# Designing a nanobody against prefoldin subunit 3

The target is prefoldin subunit 3 from Parachela, possibly one domain of it. Prefoldin is a chaperone that passes unfolded proteins on to a larger folding machine.

Target sequence: MNVGLAMLPSIDAEVEELVKICGPQGIRKSNPLNKEEMVEKIVTVNALNSVASAQETVALAWKDIEANVQMKRARIRSLLYHWEAVLRTVQELRKNSESERTVRYVIGHQMQARASVTPDGRVVLDIGANIYVDFSYDEAEERLRGALEMGEKSALKLLSCYEECKRNIVTSDINISQLHNYSVEMRATLMKTAS

The site lies on helices, on two stretches of the chain. One supplies Q70, R73, R77, S78, L80, Y81, E84, A85 and R88; the other supplies E152, A155, L156, L159 and Y162. It mixes positive arginines, negative glutamates and greasy or aromatic patches, so a binder has several kinds of chemistry to answer.

The binder is a nanobody, whose three loops, CDR1 to CDR3, usually do the gripping. Residues are numbered sequentially along each chain shown.

Starting design: QVQLVESGGGLVQAGGSLRLSCAASGRNLSLFDMAWFRQAPGKEREFVAAVDYDGDTDYADSVKGRFTISRDNAKNTVFLQMNSLKPEDTAVYYCAANFFIRGLGRGRKPRYWGQGTQVTVSS

Computed backbone of the complex, before any changes:
């Protein structure tokens, strides 16, 4: 299993795009309707249908973004878990660097890797895309700590995006339910006057 | 590094209730799966309840319907509400966390543990 360090800039770009989409100048937000405003501003069947259609469009857009955010969250969690496991292994190698030995590592669920500790105290890591890089212990630890720090920031940004998605979806669903109730009242009124 | 500190244990009569808390420091708990385990004297540590980072819960059969796990991400805290306590629930209760792995308590070994809090249920 590779360390995945080469993928970090791409992950940052994808997360920043989602942050923009979920932010104040991104995708249209859903705001709660109240009954007084609804009755005052939605007085025709055409107006009601237009508002209901807009709510459905907003809900669907947020559901699409939510799915993307959840996929990215799962990916970043997997990478963070992997990076933390590798960092622990590098720290163990550093503690034992005074003697040459072969150490078996558990990387991820039921996966193991083997690394050789050389007299020079170097560690060879697979950083992804079949690229193997020779690191000192200090270089390896610095790179992994940096990846963990940036990855955790990305994970928190994705969590904030997910919460925004949920907020807008729930608000749209509530609005649609209220519009449905109002349509029943409006239809009853129209039937009364049409006779 | 994350440090987990349990509190709220104590002595309670059978049929009573107790609420355990697990406060975390060093890391944001909202990114982690959290669980409670317990260990009675002379027995192996056993799974009690888990809540994943999305809020989905799982319970051991022996406590389902009586115990409720919850999390408060704003307070960086996980709770275990224990109702209808039985003498068999007497144990040291441990808070546990896995960073970035689903399935905590389904055969996966938690990476981080608290020191435990004693719960004693008398008849």
């Amino acid at each position: 299993m590779n360390v995945g360090l080469a993928m970090l800039p791409s992950i940052d770009a994808e997360v920043e795009e989602l942050v923009k989409i979920c932010g104040p100048q991104g995708i249209r937000k859903s705001n709660p309707l109240n009954k007084e405003e609804m009755v005052e501003k939605i007085v025709t069947v055409n107006a009601l249908n237009s508002v209901a259609s807009a709510q459905e469009t907003v809900a669907l857009a947020w559901k699409d973004i939510e799915a993307n955010v959840q996929m990215k969250r799962a990916r970043i969690r997997s990478l963070l878990y992997h990076w933390e496991a590798v960092l622990r292994t590098v720290q163990e190698l550093r503690k034992n660097s005074e003697s040459e030995r072969t150490v078996r590592y558990v990387i991820g669920h039921q996966m193991q890797a083997r690394a050789s500790v050389t007299p020079d105290g170097r560690v060879v890591l697979d950083i992804g895309a079949n690229i193997y890089v020779d690191f000192s212990y200090d270089e390896a630890e610095e790179r992994l700590r940096g990846a963990l720090e940036m990855g955790e920031k990305s994970a928190l940004k994705l969590l904030s995006c997910y919460e925004e998605c949920k907020r807008n979806i729930v608000t749209s669903d509530i609005n649609i339910s209220q519009l449905h109730n109002y349509s029943v009242e409006m239809r009853a009124t129209l039937m009364k006057t049409a006779s | 590094q994350v440090q987990l500190v349990e509190s709220g244990g104590g002595l309670v009569q059978a049929g009573g209730s107790l609420r355990l808390s697990c406060a975390a420091s060093g890391r944001n708990l909202s990114l982690f799966d959290m669980a409670w385990f317990r260990q009675a004297p002379g027995k192996e540590r056993e799974f009690v309840a888990a809540v994943d980072y999305d809020g989905d819960t799982d319970y051991a059969d022996s406590v389902k319907g009586r115990f409720t796990i919850s999390r408060d991400n704003a307070k960086n805290t996980v709770f275990l509400q224990m109702n209808s306590l039985k003498p068999e629930d007497t144990a040291v209760y441990y808070c546990a966390a896995n960073f970035f792995i689903r399935g905590l308590g389904r055969g996966r070994k938690p990476r981080y543990w608290g020191q435990g809090t004693q719960v004693t249920v008398s008849s």

Every structure and every binding effect described here is a computed prediction, not a measurement. The starting design has no reliably modelled pose, so its contacts cannot be read at first.

## L31V

Problem: L31 sits in CDR1 of the binder. Valine is also greasy but slightly smaller. Does trimming this side chain matter?

Solution: The variant is predicted to bind more weakly than the starting design, which remains the best design so far. Neither L31 nor V31 has a dependable modelled position, so the contacts do not explain the loss.

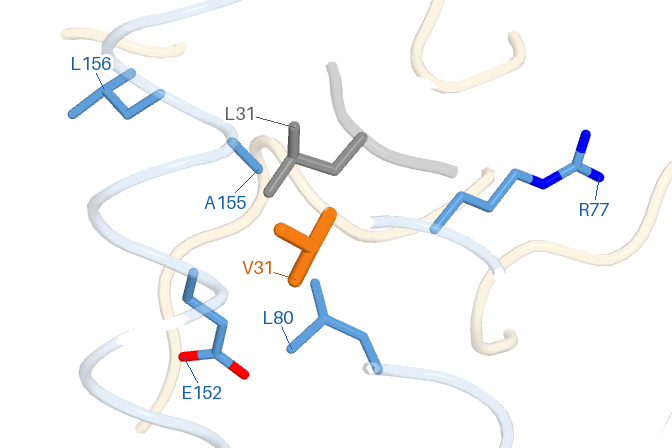
Close-up of L31V, with the old side chain in gray, the new one in orange and target residues R77, L80, E152, A155 and L156 in blue. Each close-up shows one of several predicted models, with close polar atoms joined by dashes; a bond that most other predictions lack is treated as absent in the text.

## M34T/F100L/K109E

Problem: Three substitutions arrive together. M34T, in CDR1, swaps a greasy side chain for a small polar one; F100L, in CDR3, removes an aromatic ring; K109E, also in CDR3, reverses a charge. What is their combined effect?

Solution: Essentially none is predicted, and the starting design stays in place. No reliable pose exists before or after, so the separate effects cannot be untangled. They could be individually neutral, or they could cancel.

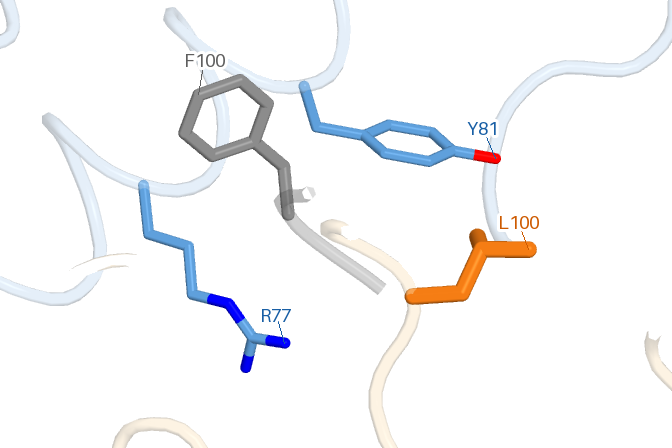
Close-up of F100L, with the old binder laid onto the new pose and target residues R77 and Y81 drawn.

## L31F

Problem: Position 31 in CDR1 comes up again, this time with a larger side chain. Can phenylalanine, greasy and aromatic, replace leucine?

Solution: This substitution is expected to hurt, so L31 is kept. Again there are no trustworthy contacts on either side of the comparison, and the reason stays open. What can be said is that both a smaller and a larger greasy residue are predicted to be worse than leucine here.

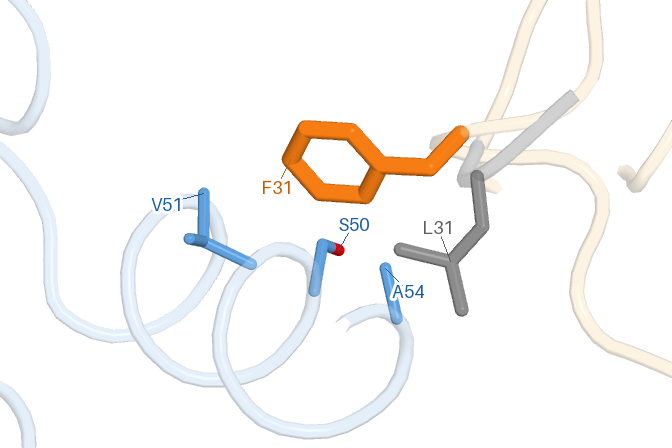
Close-up of L31F, with the old binder laid onto the new pose and target residues S50, V51 and A54 drawn.

## D33T

Problem: D33 carries a negative charge in CDR1. Threonine is polar but uncharged. Is the charge worth having?

Solution: Without it, the variant is predicted to bind more weakly, and D33 stays. The pose is unreliable both before and after, so no lost contact can be named. A plausible inference is that a negative charge is useful against a site containing several arginines.

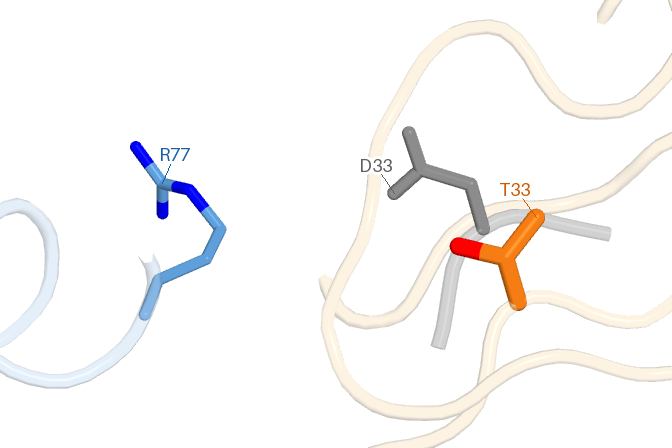
Close-up of D33T, with target residue R77 drawn.

## S30A/Y53E

Problem: S30A, in CDR1, removes a small polar group. Y53E, in CDR2, replaces an aromatic ring with a negative charge. What does the pair do to binding?

Solution: The pair is predicted to bind more tightly, and both substitutions are carried forward in the new best design so far. The starting contacts are unknown, but the new ones can be read. E53 forms salt bridges with target R73 and R77 and lies against R77, while A30 makes only slight contact with L159. Opposite charges probably contribute, though the two substitutions were not tested apart.

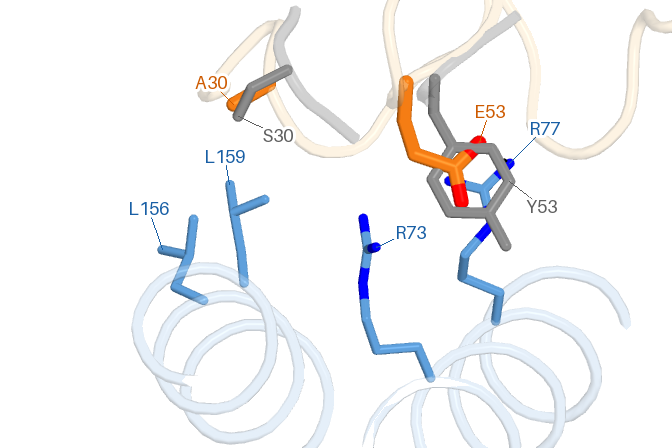
Close-up of Y53E and S30A, with target residues R73, R77, L156 and L159 drawn.

## F32N/D54R

Problem: F32N, in CDR1, trades an aromatic ring for a polar side chain. D54R, in CDR2, turns a negative charge positive. Can the best design so far absorb both?

Solution: It is expected to suffer from them, and neither is kept. Before the change, D54 forms a salt bridge with target R73 and rests against Y162, while F32 only grazes R77. Afterwards the pose is no longer dependable. Placing a positive charge where D54 met an arginine likely causes repulsion, but the share due to F32N is unknown.

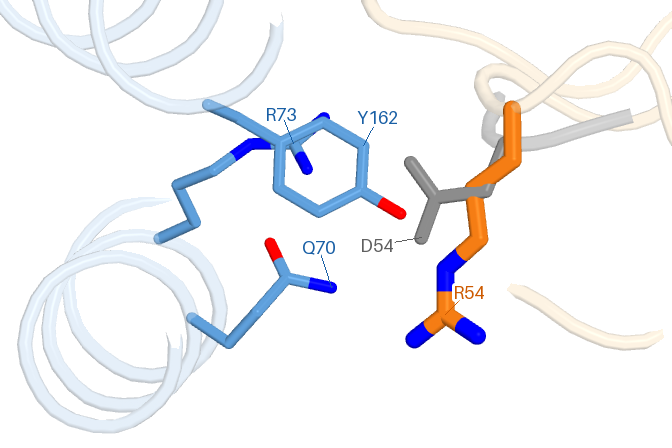
Close-up of D54R, with target residues Q70, R73 and Y162 drawn.

## N28W

Problem: N28 is a modest polar residue in CDR1. Tryptophan is the largest side chain available, and aromatic. Does more surface mean more grip?

Solution: Not here: the variant is predicted to bind much more weakly, and N28 is retained. N28 sits against target L156, whereas W28 comes with no reliable pose at all. Its bulk may be too much for this spot, though without a readable pose that remains a guess.

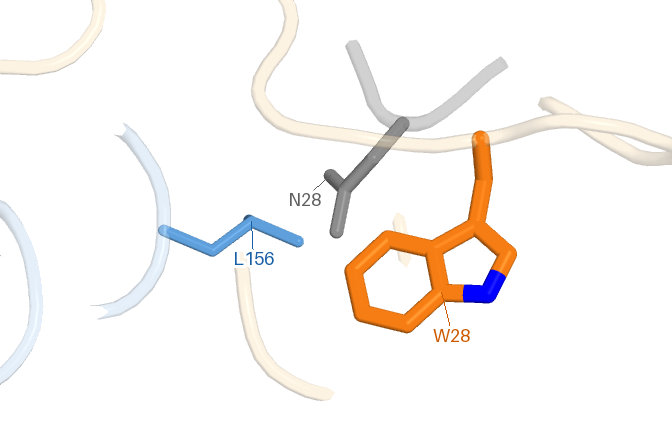
Close-up of N28W, with target residue L156 drawn.

## R111W

Problem: R111 lies in CDR3 and carries a positive charge. Tryptophan gives up that charge for a broad aromatic surface. Which suits the target better?

Solution: Tryptophan is predicted to bind more tightly, so R111W joins the best design so far. R111 has a salt bridge with target E84 but also sits near R88, a like charge. W111 instead packs against Y81, E84, A85 and R88. Wider contact without that like-charge clash probably helps. The gain has costs, since D33 loses its salt bridge with R77 and E53 its packing there, while F100 and I101 pick up contacts with L80 and Y81.

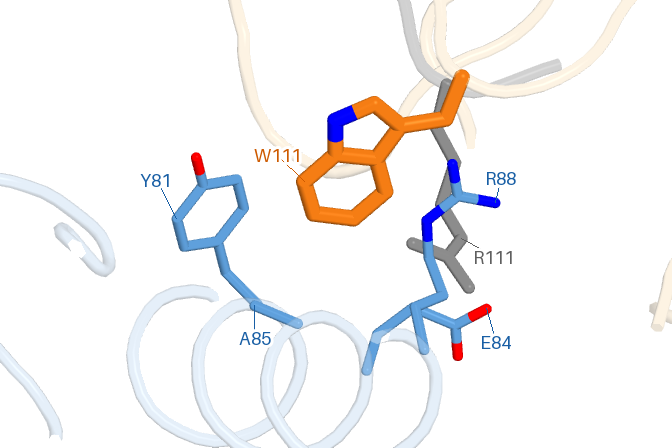
Close-up of R111W, with target residues Y81, E84, A85 and R88 drawn.

## F99M

Problem: F99, in CDR3, is aromatic. Methionine is greasy too, but flexible and without a ring. Does the ring matter?

Solution: The prediction shows hardly any change, so F99 stays. It makes only glancing contact with target L80, Y81, E84 and E152. M99 settles against E84 instead, trading several faint touches for one firmer one, which fits the level result.

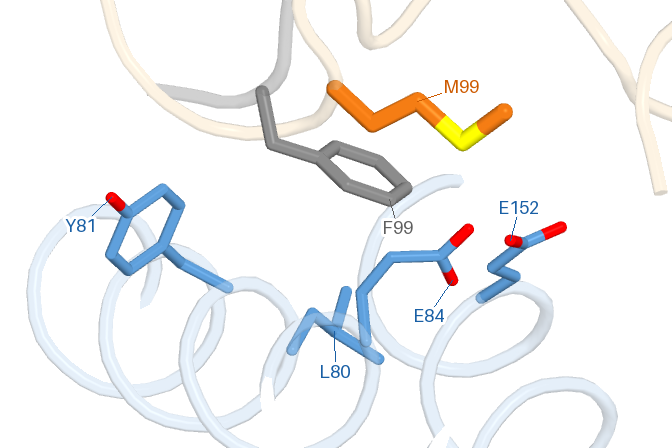
Close-up of F99M, with target residues L80, Y81, E84 and E152 drawn.

## F99W

Problem: The same CDR3 position now receives a bigger aromatic residue, one that can also hydrogen-bond. What does tryptophan add to phenylalanine?

Solution: This substitution is expected to help, and W99 enters the best design so far. Where F99 merely brushed its neighbors, W99 packs against target L80, Y81 and E152 and hydrogen-bonds to E84, while its backbone hydrogen-bonds to R77. Elsewhere, D33 regains its salt bridge with R77, E53 packs there again, and the like-charged R102 no longer sits close to that arginine. Tryptophan's larger surface and polar group are a likely part of the gain.

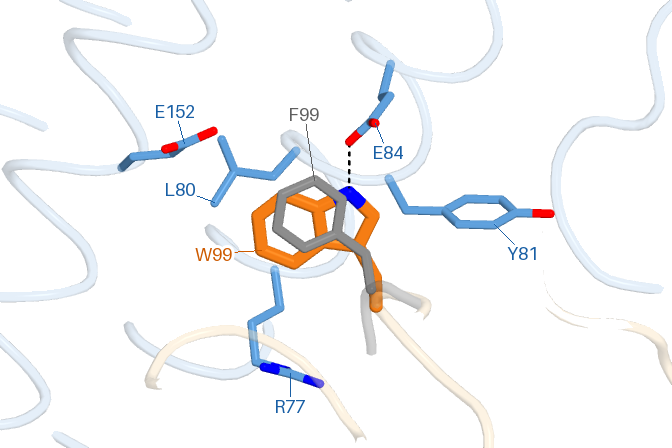
Close-up of F99W, with target residues R77, L80, Y81, E84 and E152 drawn.

## N28T/Y112S

Problem: N28T makes a small polar swap in CDR1. Y112S, in CDR3, cuts a large aromatic side chain down to a tiny polar one. How much is lost, if anything?

Solution: A great deal, by prediction: the variant binds much more weakly and is set aside. Y112 hydrogen-bonds to target E84 and packs against it, whereas S112 has no steady contact. T28 also touches L156 less than N28 did. Serine is probably too short to replace tyrosine, but the blame cannot be divided with certainty.

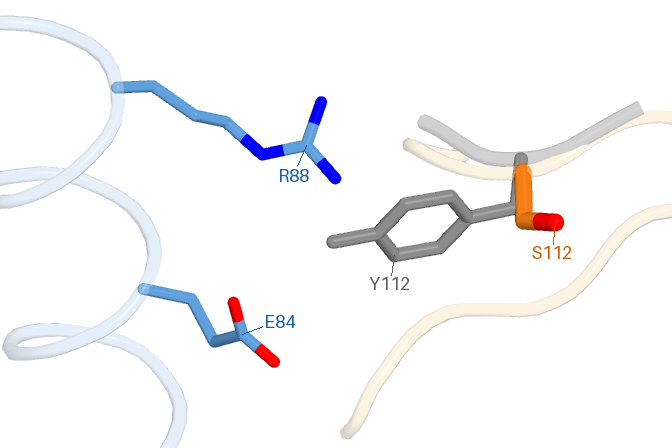
Close-up of Y112S, with target residues E84 and R88 drawn.

## D54N/R108P/K109E

Problem: D54N removes a negative charge from CDR2. In CDR3, R108P replaces a positive side chain with a rigid one, and K109E reverses a charge. Where does the trio lead?

Solution: It is predicted to bind more tightly, and all three become part of the best design so far. D54 had a salt bridge with target R73; N54 hydrogen-bonds to both Q70 and R73 and still packs against Y162. P108 only brushes Y81, and position 109 has no steady contact in either version. E53 also gains a backbone hydrogen bond to R73. The contacts point toward N54, but no variant isolates it.

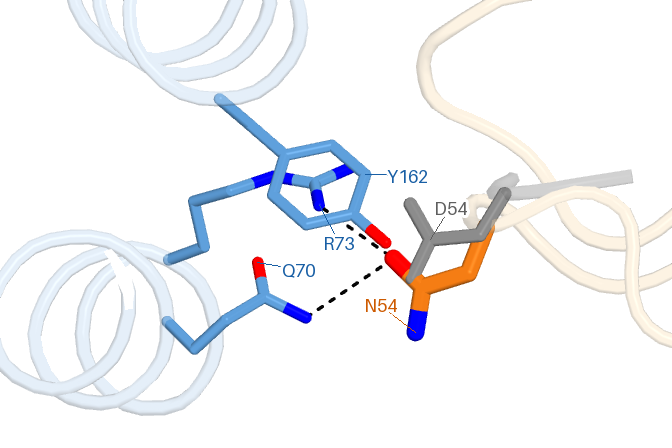
Close-up of D54N, with target residues Q70, R73 and Y162 drawn.

## N28D

Problem: Aspartate is nearly the same size as asparagine but negatively charged. Does CDR1 position 28 notice the charge?

Solution: Barely, if at all: predicted binding is about level, and N28 remains. Both side chains pack against target L156. Since L156 is greasy and uncharged, similar size may count for more here than charge.

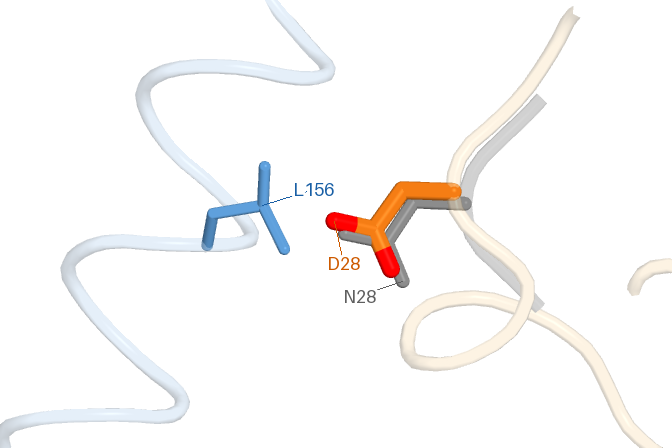
Close-up of N28D, with target residue L156 drawn.

## N54Y/Y112H

Problem: N54Y puts a large aromatic residue into CDR2, while Y112H replaces tyrosine in CDR3 with a smaller ring. Is this a fair exchange?

Solution: The variant is expected to bind more weakly, so N54 and Y112 both stay. N54 loses its hydrogen bonds to target Q70 and R73, although Y54 packs against Q70 and Y162. H112 keeps a hydrogen bond to E84 but not the packing. Lost polar contact at 54 and lost packing at 112 could each contribute.

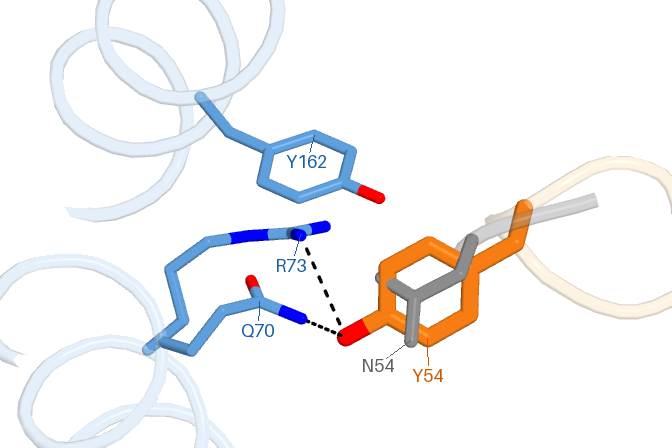
Close-up of N54Y, with target residues Q70, R73 and Y162 drawn.

## E53F/N54L

Problem: Two neighboring CDR2 residues turn greasy, as E53F removes a charge and N54L a polar group. Can packing replace polar contact?

Solution: Predicted binding weakens, and the pair is not adopted. E53 had a salt bridge with target R77 and a backbone hydrogen bond to R73; F53 only packs against those two arginines. N54's hydrogen bonds to Q70 and R73 give way to faint touches from L54. Greasy side chains cannot pair with the arginines' charge, a likely reason for the loss.

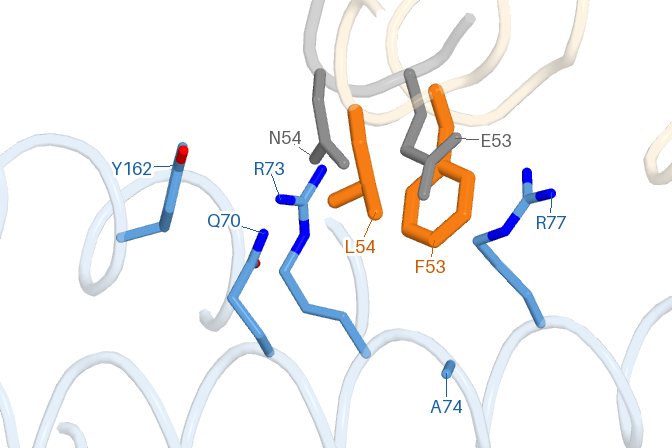
Close-up of E53F and N54L, with target residues Q70, R73, A74, R77 and Y162 drawn.

## Y112W

Problem: CDR3 position 112 now swaps one large aromatic residue for another. Is tyrosine special?

Solution: Apparently not, since the variant is predicted to bind about equally well; Y112 is simply kept. W112 still packs against target E84 but lacks tyrosine's hydrogen bond to it, and W99 loses its own bond to E84 as well. Retained aromatic bulk may offset those losses.

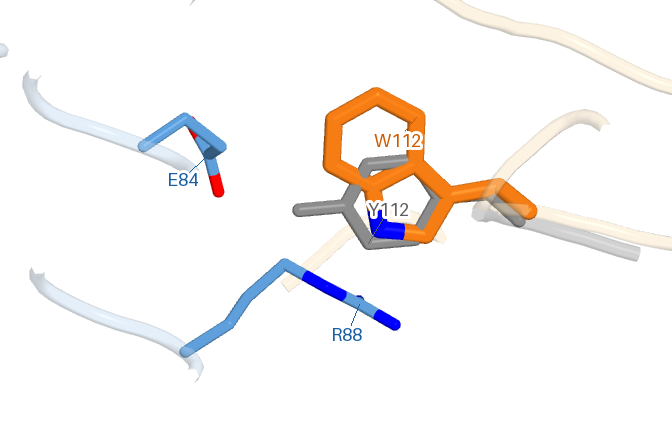
Close-up of Y112W, with target residues E84 and R88 drawn.

## N54F/F100M

Problem: N54F brings an aromatic ring to CDR2, and F100M takes one away from CDR3. What happens when the rings move in this way?

Solution: The variant is predicted to bind much more weakly and is dropped. F54 packs widely, against target Q70, R73, L159 and Y162, but N54's hydrogen bonds are gone. M100 keeps contact with Y81 while losing R77 and S78. D33 and D52 gain salt bridges with R73, yet N28 leaves L156 and W111 leaves E84. Extra greasy contact evidently does not make up for the losses, whose individual weights are unknown.

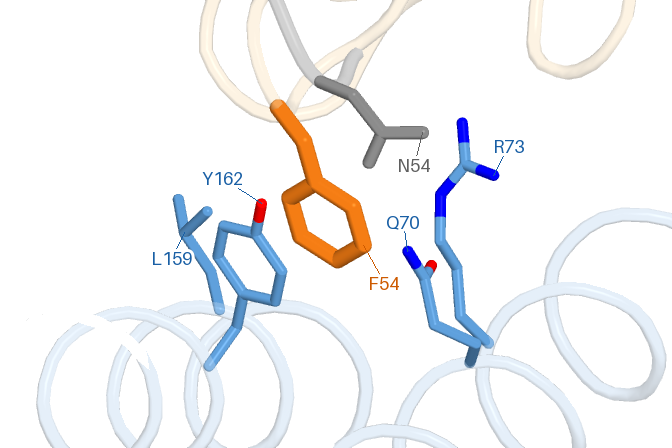
Close-up of N54F, with target residues Q70, R73, L159 and Y162 drawn.

## The overall best design

The overall best is the starting design carrying S30A, Y53E, D54N, F99W, R108P, K109E and R111W. It is predicted to bind far more tightly than the start, through an interface modelled with moderate confidence.

Final design: QVQLVESGGGLVQAGGSLRLSCAASGRNLALFDMAWFRQAPGKEREFVAAVDENGDTDYADSVKGRFTISRDNAKNTVFLQMNSLKPEDTAVYYCAANWFIRGLGRGPEPWYWGQGTQVTVSS

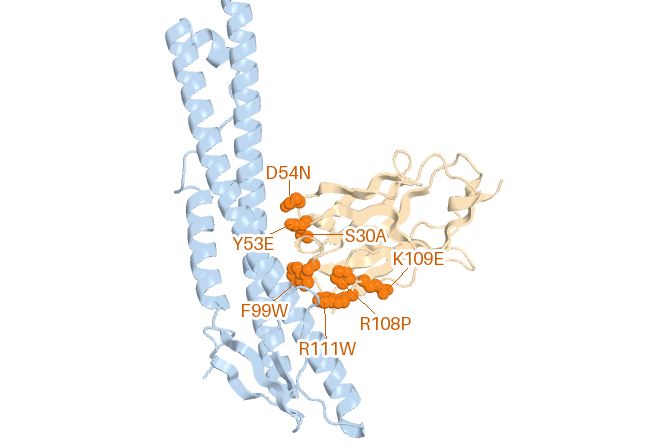
The whole final complex, with the target in pale blue, the binder in pale orange and the side chains that differ from the start as orange spheres.

## What this target wants from a binder

The predictions favor a binder that meets the arginines with negative or polar groups and covers the neighboring helix surface with aromatic ones.

In CDR2, position 53 favors glutamate, facing R73 and R77. Position 54 favors a compact polar residue: asparagine reaches Q70 and R73, and every variant with a greasy or aromatic residue there is predicted to be worse, though always alongside another substitution. Arginine there also came with a loss, again in company.

In CDR1, D33 is worth keeping for its charge toward R77. L31 touches E152, A155 and L156, and neither valine nor phenylalanine replaces it well. Position 28 accepts asparagine or aspartate against L156, but not tryptophan. The unchanged R27 forms salt bridges with E84 and E152.

In CDR3, tryptophan is favored at both 99 and 111, where it spreads over Y81 and its neighbors. Position 112 wants a large aromatic residue beside E84, and tyrosine and tryptophan serve about equally. F100 packs against R77, S78 and Y81, but its own importance is unsettled, because it was only ever changed in company.

The things to avoid are a positive charge facing R73 or R88, greasy replacements for the polar pair at 53 and 54, and a small residue at 112. The parts played by S30A, R108P and K109E remain unresolved.